# Reshaping a nanobody against a DUF3887 protein

The starting design is a nanobody that lays its CDR2 along a strand of the target, a DUF3887 domain-containing protein from a Bacteroidales bacterium, while its CDR3 reaches a nearby loop. All structures and binding outcomes here are computed predictions, not lab measurements.

Target sequence: MKYILIGLFVTAIAFASCKNNTTEVAKTTDKITTINANTLADSLVYGIVTHASENIDPYENDRFKSFLQDKLISSIFEKLYEGRLKAYDFFSDKELSIKEIREIEKAKGFNRSKVGKVQFNEQWYFDKSGVLNKRVNSMTLGIESYSNQGSFTGYNALFTVKF

Starting binder: QVQLQESGGGLVQAGGSLRLSCAASGTTFGINTMGWYRQAPGKERELVASITRVGLQSYADSVKGRFTISRDNAKNTVYLQMNSLKPEDTAVYYCAVGRGVNLRNEEVVDYWGQGTQVTVSS

Modelled complex:
Amino acid sequence: MKYILIGLFVTAIAFASCKNNTTEVAKTTDKITTINANTLADSLVYGIVTHASENIDPYENDRFKSFLQDKLISSIFEKLYEGRLKAYDFFSDKELSIKEIREIEKAKGFNRSKVGKVQFNEQWYFDKSGVLNKRVNSMTLGIESYSNQGSFTGYNALFTVKF
Amino acid sequence: QVQLQESGGGLVQAGGSLRLSCAASGTTFGINTMGWYRQAPGKERELVASITRVGLQSYADSVKGRFTISRDNAKNTVYLQMNSLKPEDTAVYYCAVGRGVNLRNEEVVDYWGQGTQVTVSS
């Protein structure tokens, strides 16, 4: 992997450099991490259930009354079909083509509303104004899974989108 | 160092069931993904199933619908429920764990179990 392209930091002008500030670099989105006193986590991984269902604790269902799960998931698919995001198959880590994403949506029993858990990978830091920020590095979508007998068996990883 | 202890293998008739368990001990901080590989005689070792710390599951096509992976984070233990077993499922099953978010190939597996034999007779 190429990291140390010190001579190439000249193009870092594309960032608001940074410099030093924080920046340093046109390739920060490539997750090359610069040591920064304001960074709290480079890669914090956690998951949340994203909509109310019979498959989660009833007390946890109430927290979703104001969450727009369908808008989140629809926005992700819209950006994928527009080419503004890329998706990676979770099992193989291969980039999925738009055609392959369409095949996932055509699969028998698929529905976007069955995306019921998301694994986030986030970067946490204080920005220059002292505001806490949580930047999403990637999301892995989890779809509800059922046994042949119809019992809920958990969430299958569908694919990961990277930002 | 992480130690992995598998159990639950054995001999079973086709159509039967087995449940594999793998408990991780030692310096288990930072383990994210746990799962199972298998190696049949004369074959390459292949990923069977994996589950992340947050509970996202993944399965090889050959076992979907028949195998179910689960984990207990408090016990650092992963389970593989294997139903409707076929002679083709005969293999040594290896517990695998990694600090990354998947176990997609052997290069990203940080620790391996010793393996447990599963034999499905016809």
């Amino acid at each position: 992997m190429k990291y140390i392209l010190i001579g190439l930091f000249v193009t870092a002008i594309a960032f608001a450099s940074c410099k030093n500030n924080t920046t340093e670099v046109a390739k920060t989105t490539d997750k090359i991490t610069t040591i920064n006193a304001n960074t709290l986590a480079d890669s914090l991984v956690y998951g949340i259930v994203t909509h109310a269902s019979e498959n989660i604790d009833p007390y946890e269902n109430d927290r979703f009354k104001s969450f727009l799960q369908d808008k989140l998931i629809s926005s992700i698919f819209e950006k994928l079909y527009e080419g503004r995001l890329k998706a990676y198959d979770f099992f193989s880590d291969k980039e999925l083509s738009i055609k392959e994403i369409r095949e996932i949506e055509k699969a028998k029993g698929f529905n976007r509303s069955k995306v019921g858990k998301v694994q986030f990978n986030e970067q946490w830091y204080f920005d220059k104004s002292g505001v806490l920020n949580k930047r999403v590095n990637s999301m892995t979508l989890g779809i509800e899974s059922y046994s042949n007998q119809g019992s809920f068996t958990g969430y299958n990883a569908l694919f990961t989108v990277k930002f | 160092q992480v130690q992995l202890q598998e159990s639950g293998g054995g001999l079973v008739q086709a159509g039967g069931s087995l449940r594999l368990s793998c408990a991780a001990s030692g310096t288990t901080f930072g383990i994210n993904t746990m799962g199972w590989y298998r190696q049949a005689p004369g074959k390459e070792r292949e990923l069977v199933a994996s589950i992340t710390r947050v509970g996202l599951q993944s399965y090889a096509d050959s076992v979907k619908g028949r195998f179910t992976i689960s984990r207990d984070n408090a016990k650092n233990t992963v389970y593989l429920q294997m139903n409707s077993l076929k002679p083709e499922d005969t293999a040594v099953y290896y517990c695998a764990v990694g600090r990354g978010v998947n176990l997609r190939n052997e290069e990203v597996v940080d620790y391996w179990g010793q393996g447990t034999q599963v034999t499905v007779s016809s």

Numbering runs sequentially along each chain, not by an antibody scheme. Binder Q57 pairs its backbone with target Y155 and A157, and binder T52, V54 and L56 gather around target Q119. The target loop from F90 to D93 meets binder L47, S58, N102 and R104. Each candidate changes the parent, meaning the best design so far, and is judged against it.

## S58T

Binder S58, in CDR2, rests against target F90. What does S58T do to binding strength?

Result: Predicted binding falls sharply, and no reliable pose emerges. Threonine keeps the hydroxyl but adds a methyl branch beside the backbone, which may not fit here.

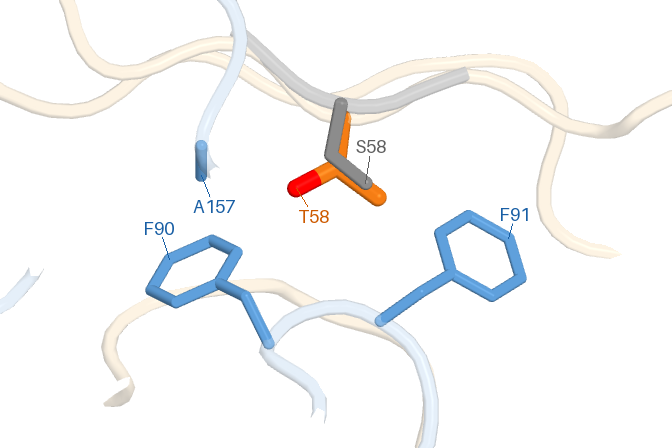
S58T overlaid on the parent's pose, with the old side chain gray, the new one orange, and target F90, F91 and A157 blue. In every panel, a dashed line is a polar contact in that particular model; the text goes by what most predictions agree on, which may be fewer bonds.

## T52Y

Binder T52, in CDR2, touches target F90 and hydrogen-bonds to target Q119. How does T52Y stack up against the parent?

Result: Behind it in predicted binding. The tyrosine lies against target V45 and Q119 but gives up the hydrogen bond and the F90 contact. The binder shifts, and its N102 also leaves F90. New contacts with target F91 and S92 apparently do not compensate.

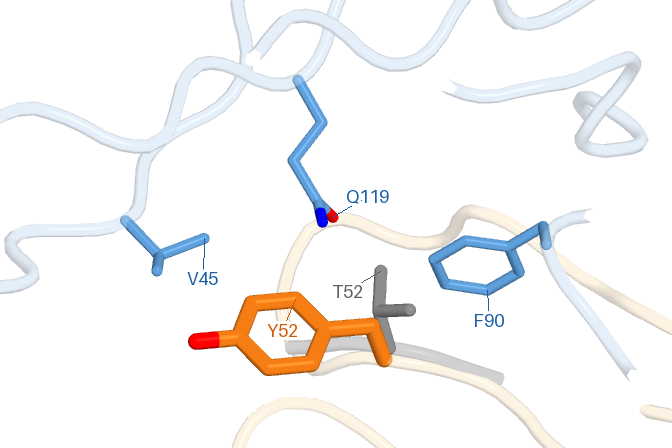
T52Y with target V45, F90 and Q119.

## Q57N

Besides pairing its backbone, binder Q57 in CDR2 lies over target G154 and Y155 and hydrogen-bonds to the backbone of target T153. Can you order Q57N without losing binding?

Result: Yes, binding is predicted to hold steady. The pose shifts and the G154 contact goes, but the shorter amide preserves the hydrogen bonds, which may be enough. The parent keeps Q57.

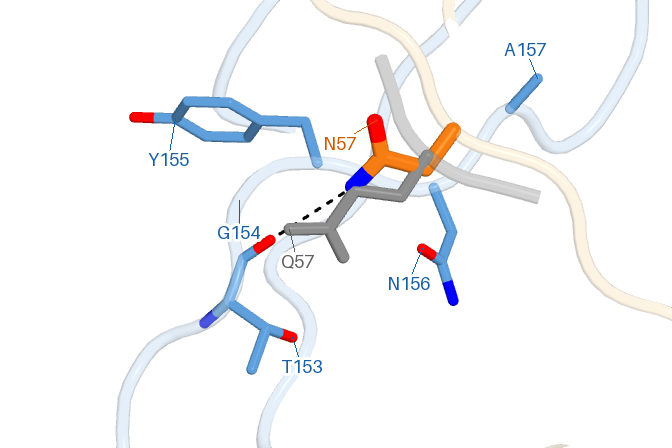
Q57N beside target T153 through A157.

## Y59Q

Binder Y59, in CDR2, only grazes target F91 and N156. What would you expect from Y59Q?

Result: Expect much weaker binding, with no dependable pose. Such light contacts do not explain the loss; the ring may instead support the binder's own structure.

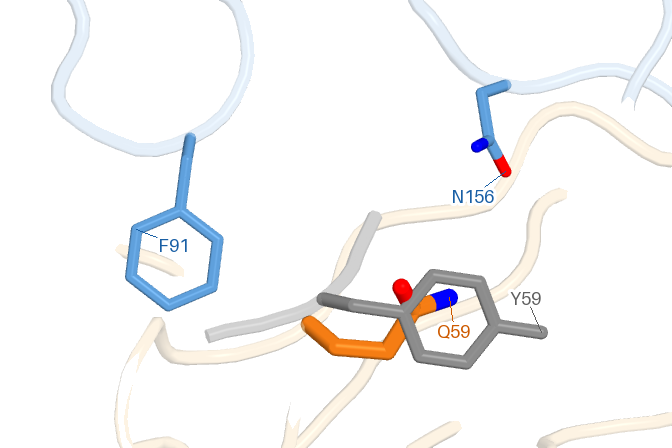
Y59Q with target F91 and N156.

## S58V

S58V replaces the binder's small, polar serine against target F90 with a hydrophobic residue. How does binding strength respond?

Result: It drops steeply in the prediction, and the binder cannot be placed with confidence. Valine and threonine both branch at the beta carbon, suggesting that shape matters more than polarity in these losses.

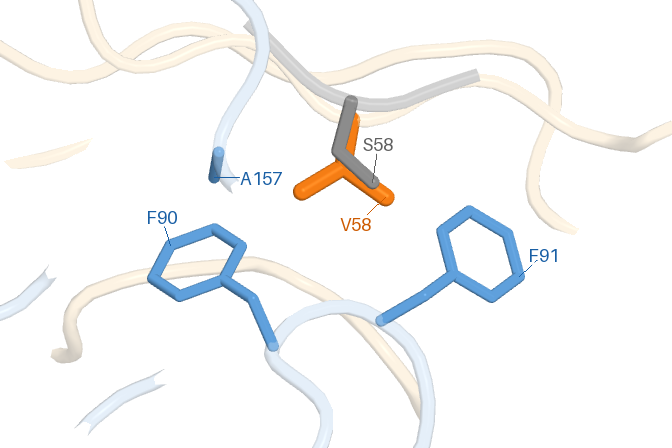
S58V overlaid on the parent's pose, with target F90, F91 and A157.

## N32R

Binder N32, in CDR1, brushes target V45. Where does N32R stand relative to the parent?

Result: Roughly level in predicted binding, so N32 stays. The pose moves, and the arginine finds no lasting contact with the target. Its flexible chain can probably turn toward solvent.

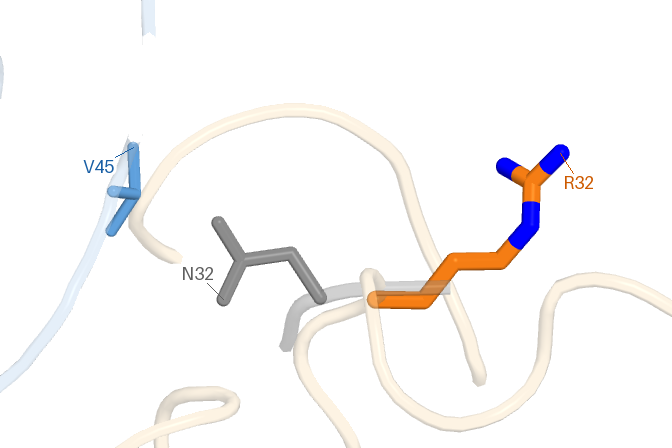
N32R with target V45.

## N32W

N32W puts a large, rigid ring at the same binder position, on the fringe of target V45. Is it safe to order?

Result: No, predicted binding drops heavily, and no convincing pose remains. Tryptophan may be unable to bend out of the way as arginine can.

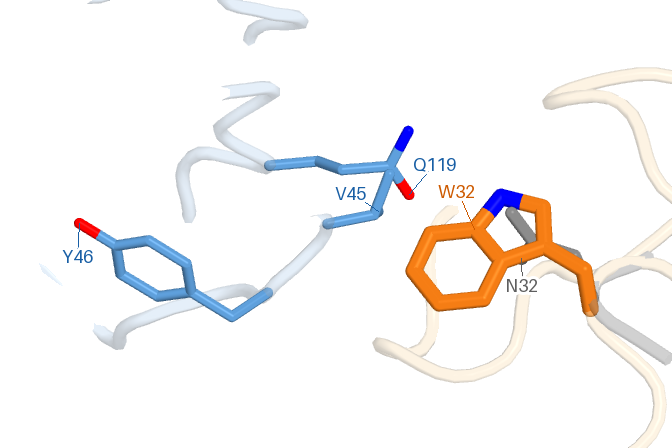
N32W overlaid on the parent's pose, with target V45, Y46 and Q119.

## L56P

Binder L56, in CDR2, nestles among target strand residues K117, Q119 and T140. What should happen with L56P?

Result: Expect far weaker binding, without a trustworthy pose. Proline lacks leucine's reach and restricts the backbone, so it probably both removes packing and disturbs the strand pairing next door.

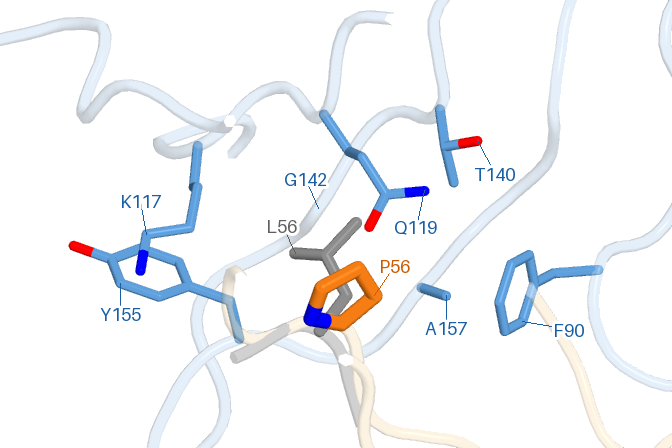
L56P overlaid on the parent's pose, with target residues including K117, Q119 and T140.

## Q57I

Binder Q57 offers its amide to the backbone of target T153 and covers target G154 and Y155. What is the impact of Q57I?

Result: Computed binding strength decreases greatly, and the pose becomes uncertain. Isoleucine cannot make the side-chain hydrogen bond, and its branched shape may sit too poorly on this strand to compensate.

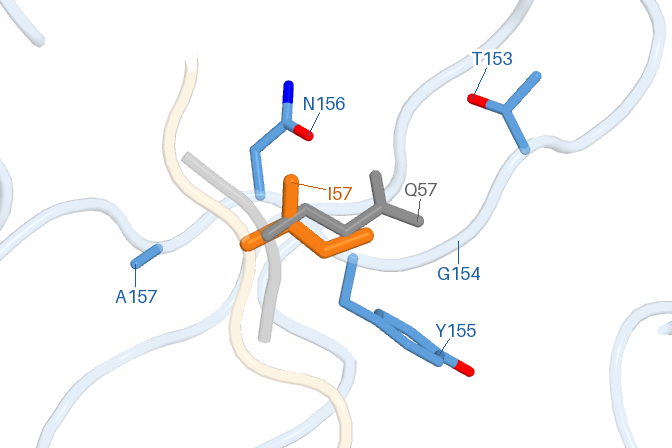
Q57I overlaid on the parent's pose, beside target T153 through A157.

## Q57F

Q57F swaps that same binder amide, lying along target T153 to Y155, for an aromatic ring. How does this candidate compare with the parent?

Result: Ahead of it in predicted binding, so Q57F is carried forward. The ring spreads across target S145 and T153 through N156, while the backbone pairing survives. As the pose shifts, binder L56 gains target G142 and Y155, binder A60 meets target F91, and binder T68 leaves target T153. Target G154 has no side chain, which likely leaves a surface suited to a flat ring.

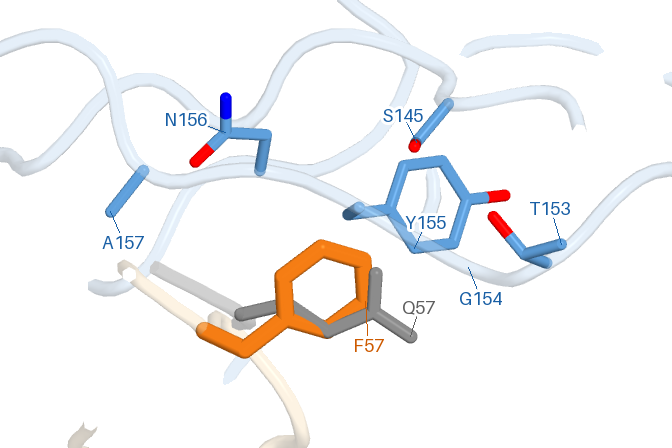
Q57F with target S145 and T153 through A157.

## G55I

Binder G55, in CDR2, makes only glancing contact with target Y155. Can you order G55I without worrying about binding?

Result: No, binding is predicted to drop. The isoleucine gains a backbone hydrogen bond with target Y155, so the contacts do not account for the loss. Glycine may allow a turn here that strains a branched residue.

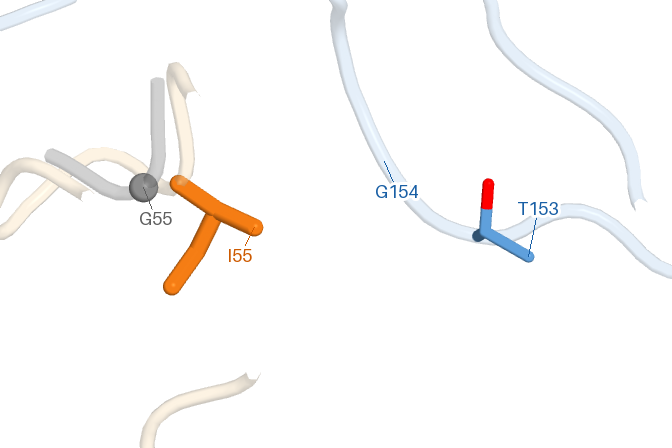
G55I with target T153 and G154.

## S58D

Binder S58 still leans on target F90. What would you expect if S58D places a negative charge there?

Result: Expect stronger binding, and S58D joins Q57F in the parent. The aspartate touches target F90 and F91 and hydrogen-bonds to target N156. The backbone of binder F57 also bonds to N156, and binder L56 reaches target A157. These gains seem to outweigh the like charge of nearby target D89. Unlike threonine and valine, aspartate has no branch at the beta carbon, which may let it fit.

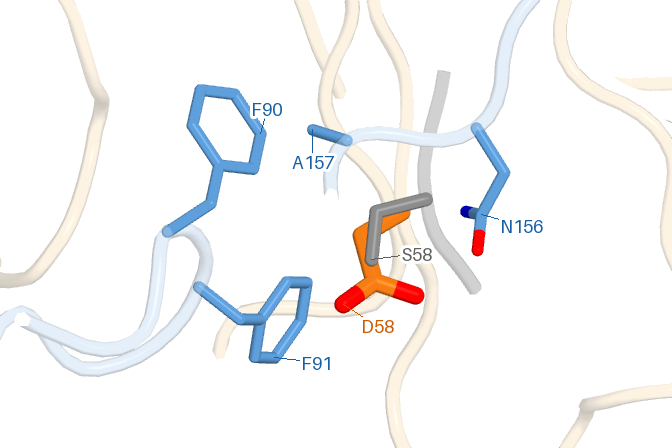
S58D with target F90, F91, N156 and A157.

## N32W with Q57F and S58D

In this parent, binder N32 sits against target V45. What does N32W do to binding strength now?

Result: Predicted binding again decreases sharply. The tryptophan contacts target V45, Y46 and Q119, hydrogen-bonding to the last. However, binder D58 loses its bond to target N156, and binder L56 leaves target G142 and A157. The ring appears to gain its contacts at the expense of CDR2.

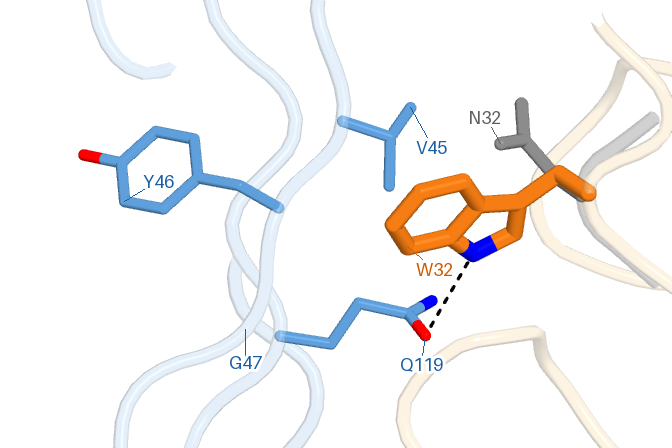
N32W with target V45, Y46, G47 and Q119.

## F57A

Binder F57 covers target S145, G154, Y155 and N156. How does F57A measure up against the parent?

Result: Far behind it in predicted binding, with no well-defined pose. Alanine could still pair its backbone in principle, so the loss probably reflects the surface that a lone methyl leaves uncovered.

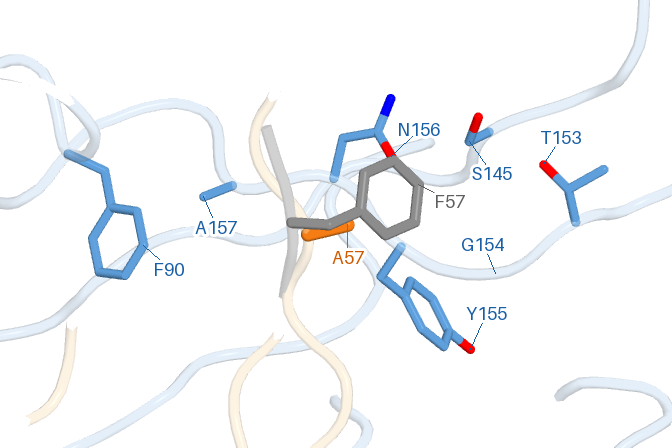
F57A with target F90, S145 and T153 through A157.

## R104Y

Binder R104, in CDR3, lies against target D93 and forms a salt bridge with it. Can you order R104Y and keep binding?

Result: Yes, predicted binding improves, and R104Y enters the parent. The tyrosine rests on target S92 and D93, while binder N102 gains a hydrogen bond to D93. Exposed salt bridges often contribute little, so broader packing and the new bond plausibly more than replace this one.

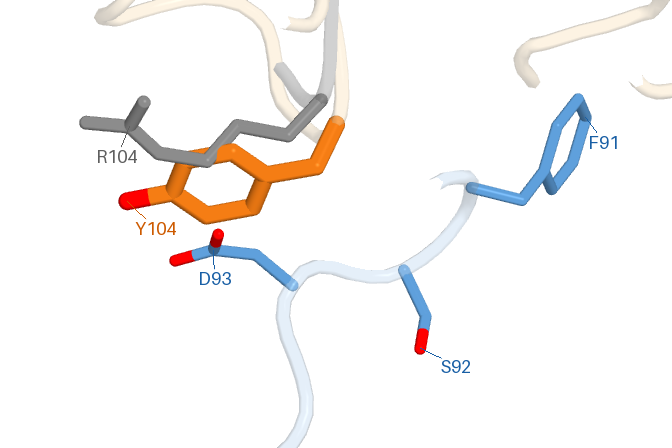
R104Y with target F91, S92 and D93.

## T52R

Binder T52 fits against target F90 and Q119, hydrogen-bonding to the latter. What would you anticipate from T52R?

Result: Expect much weaker binding. The arginine still touches both residues but hydrogen-bonds to target T140 instead. Binder L56 loses target G142 and A157, and binder N102 no longer rests on F90. As with tyrosine, a larger side chain here seems to unseat other contacts.

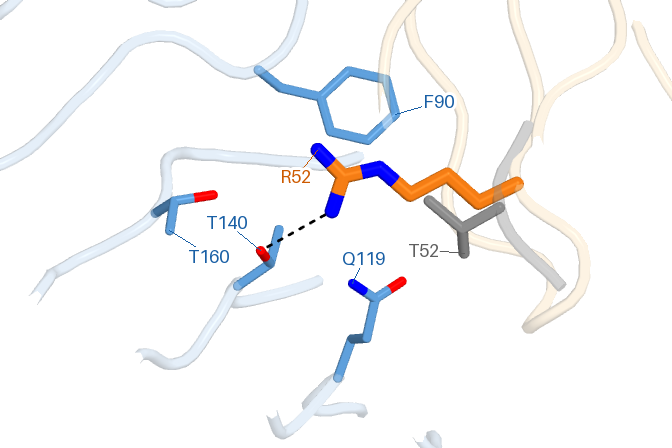
T52R with target F90, Q119, T140 and T160.

## F57S

F57S trades the binder's ring over target S145 and G154 through N156 for a small hydroxyl side chain. How is binding strength affected?

Result: It decreases in the prediction. Serine keeps the strand pairing and hydrogen-bonds to the backbone of target Y155, but the ring's packing disappears, as does the bond from binder D58 to target N156. The hydroxyl's bond may be why serine costs less than alanine.

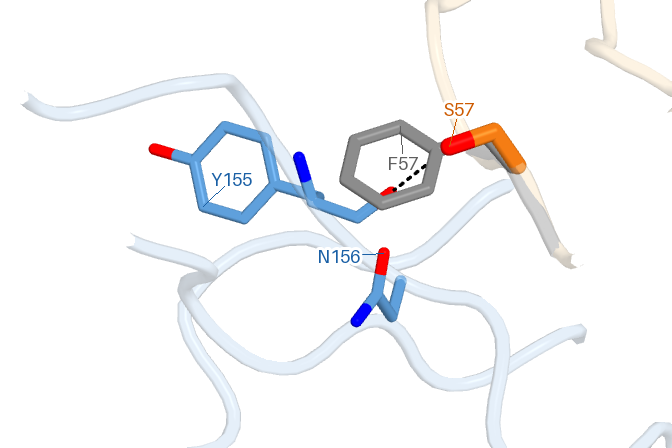
F57S with target Y155 and N156, the parent overlaid on the candidate's pose.

## The final design: Q57F, S58D and R104Y

The best design carries these three changes. Its modelled interface is confident, and its predicted binding is far better than the starting design's.

Final binder: QVQLQESGGGLVQAGGSLRLSCAASGTTFGINTMGWYRQAPGKERELVASITRVGLFDYADSVKGRFTISRDNAKNTVYLQMNSLKPEDTAVYYCAVGRGVNLYNEEVVDYWGQGTQVTVSS

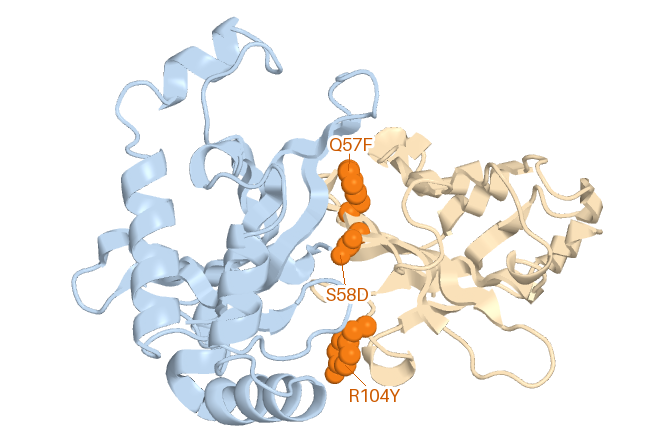
The final complex, with the target pale blue, the binder pale orange, and the Q57F, S58D and R104Y side chains as orange spheres.

## What this target wants

The predictions favor a CDR2 that pairs its backbone with target Y155 and A157. At binder position 57, a flat aromatic ring over target G154 does best. Position 58 favors aspartate, which touches target F90 and F91 and bonds to target N156. Around them, the favored design keeps a compact threonine at 52 bonded to target Q119, glycine at 55, a well-packed leucine at 56 and tyrosine at 59. In CDR3, tyrosine at 104 against target S92 and D93 is preferred to the arginine salt bridge, with binder N102 bonding to D93.

On the binder, the predictions argue against beta-branched residues at 55, 57 and 58, very small ones at 57, proline at 56, glutamine at 59, bulky residues at 52 and tryptophan at 32. Added contacts are a poor trade when they loosen the CDR2 contacts already in place.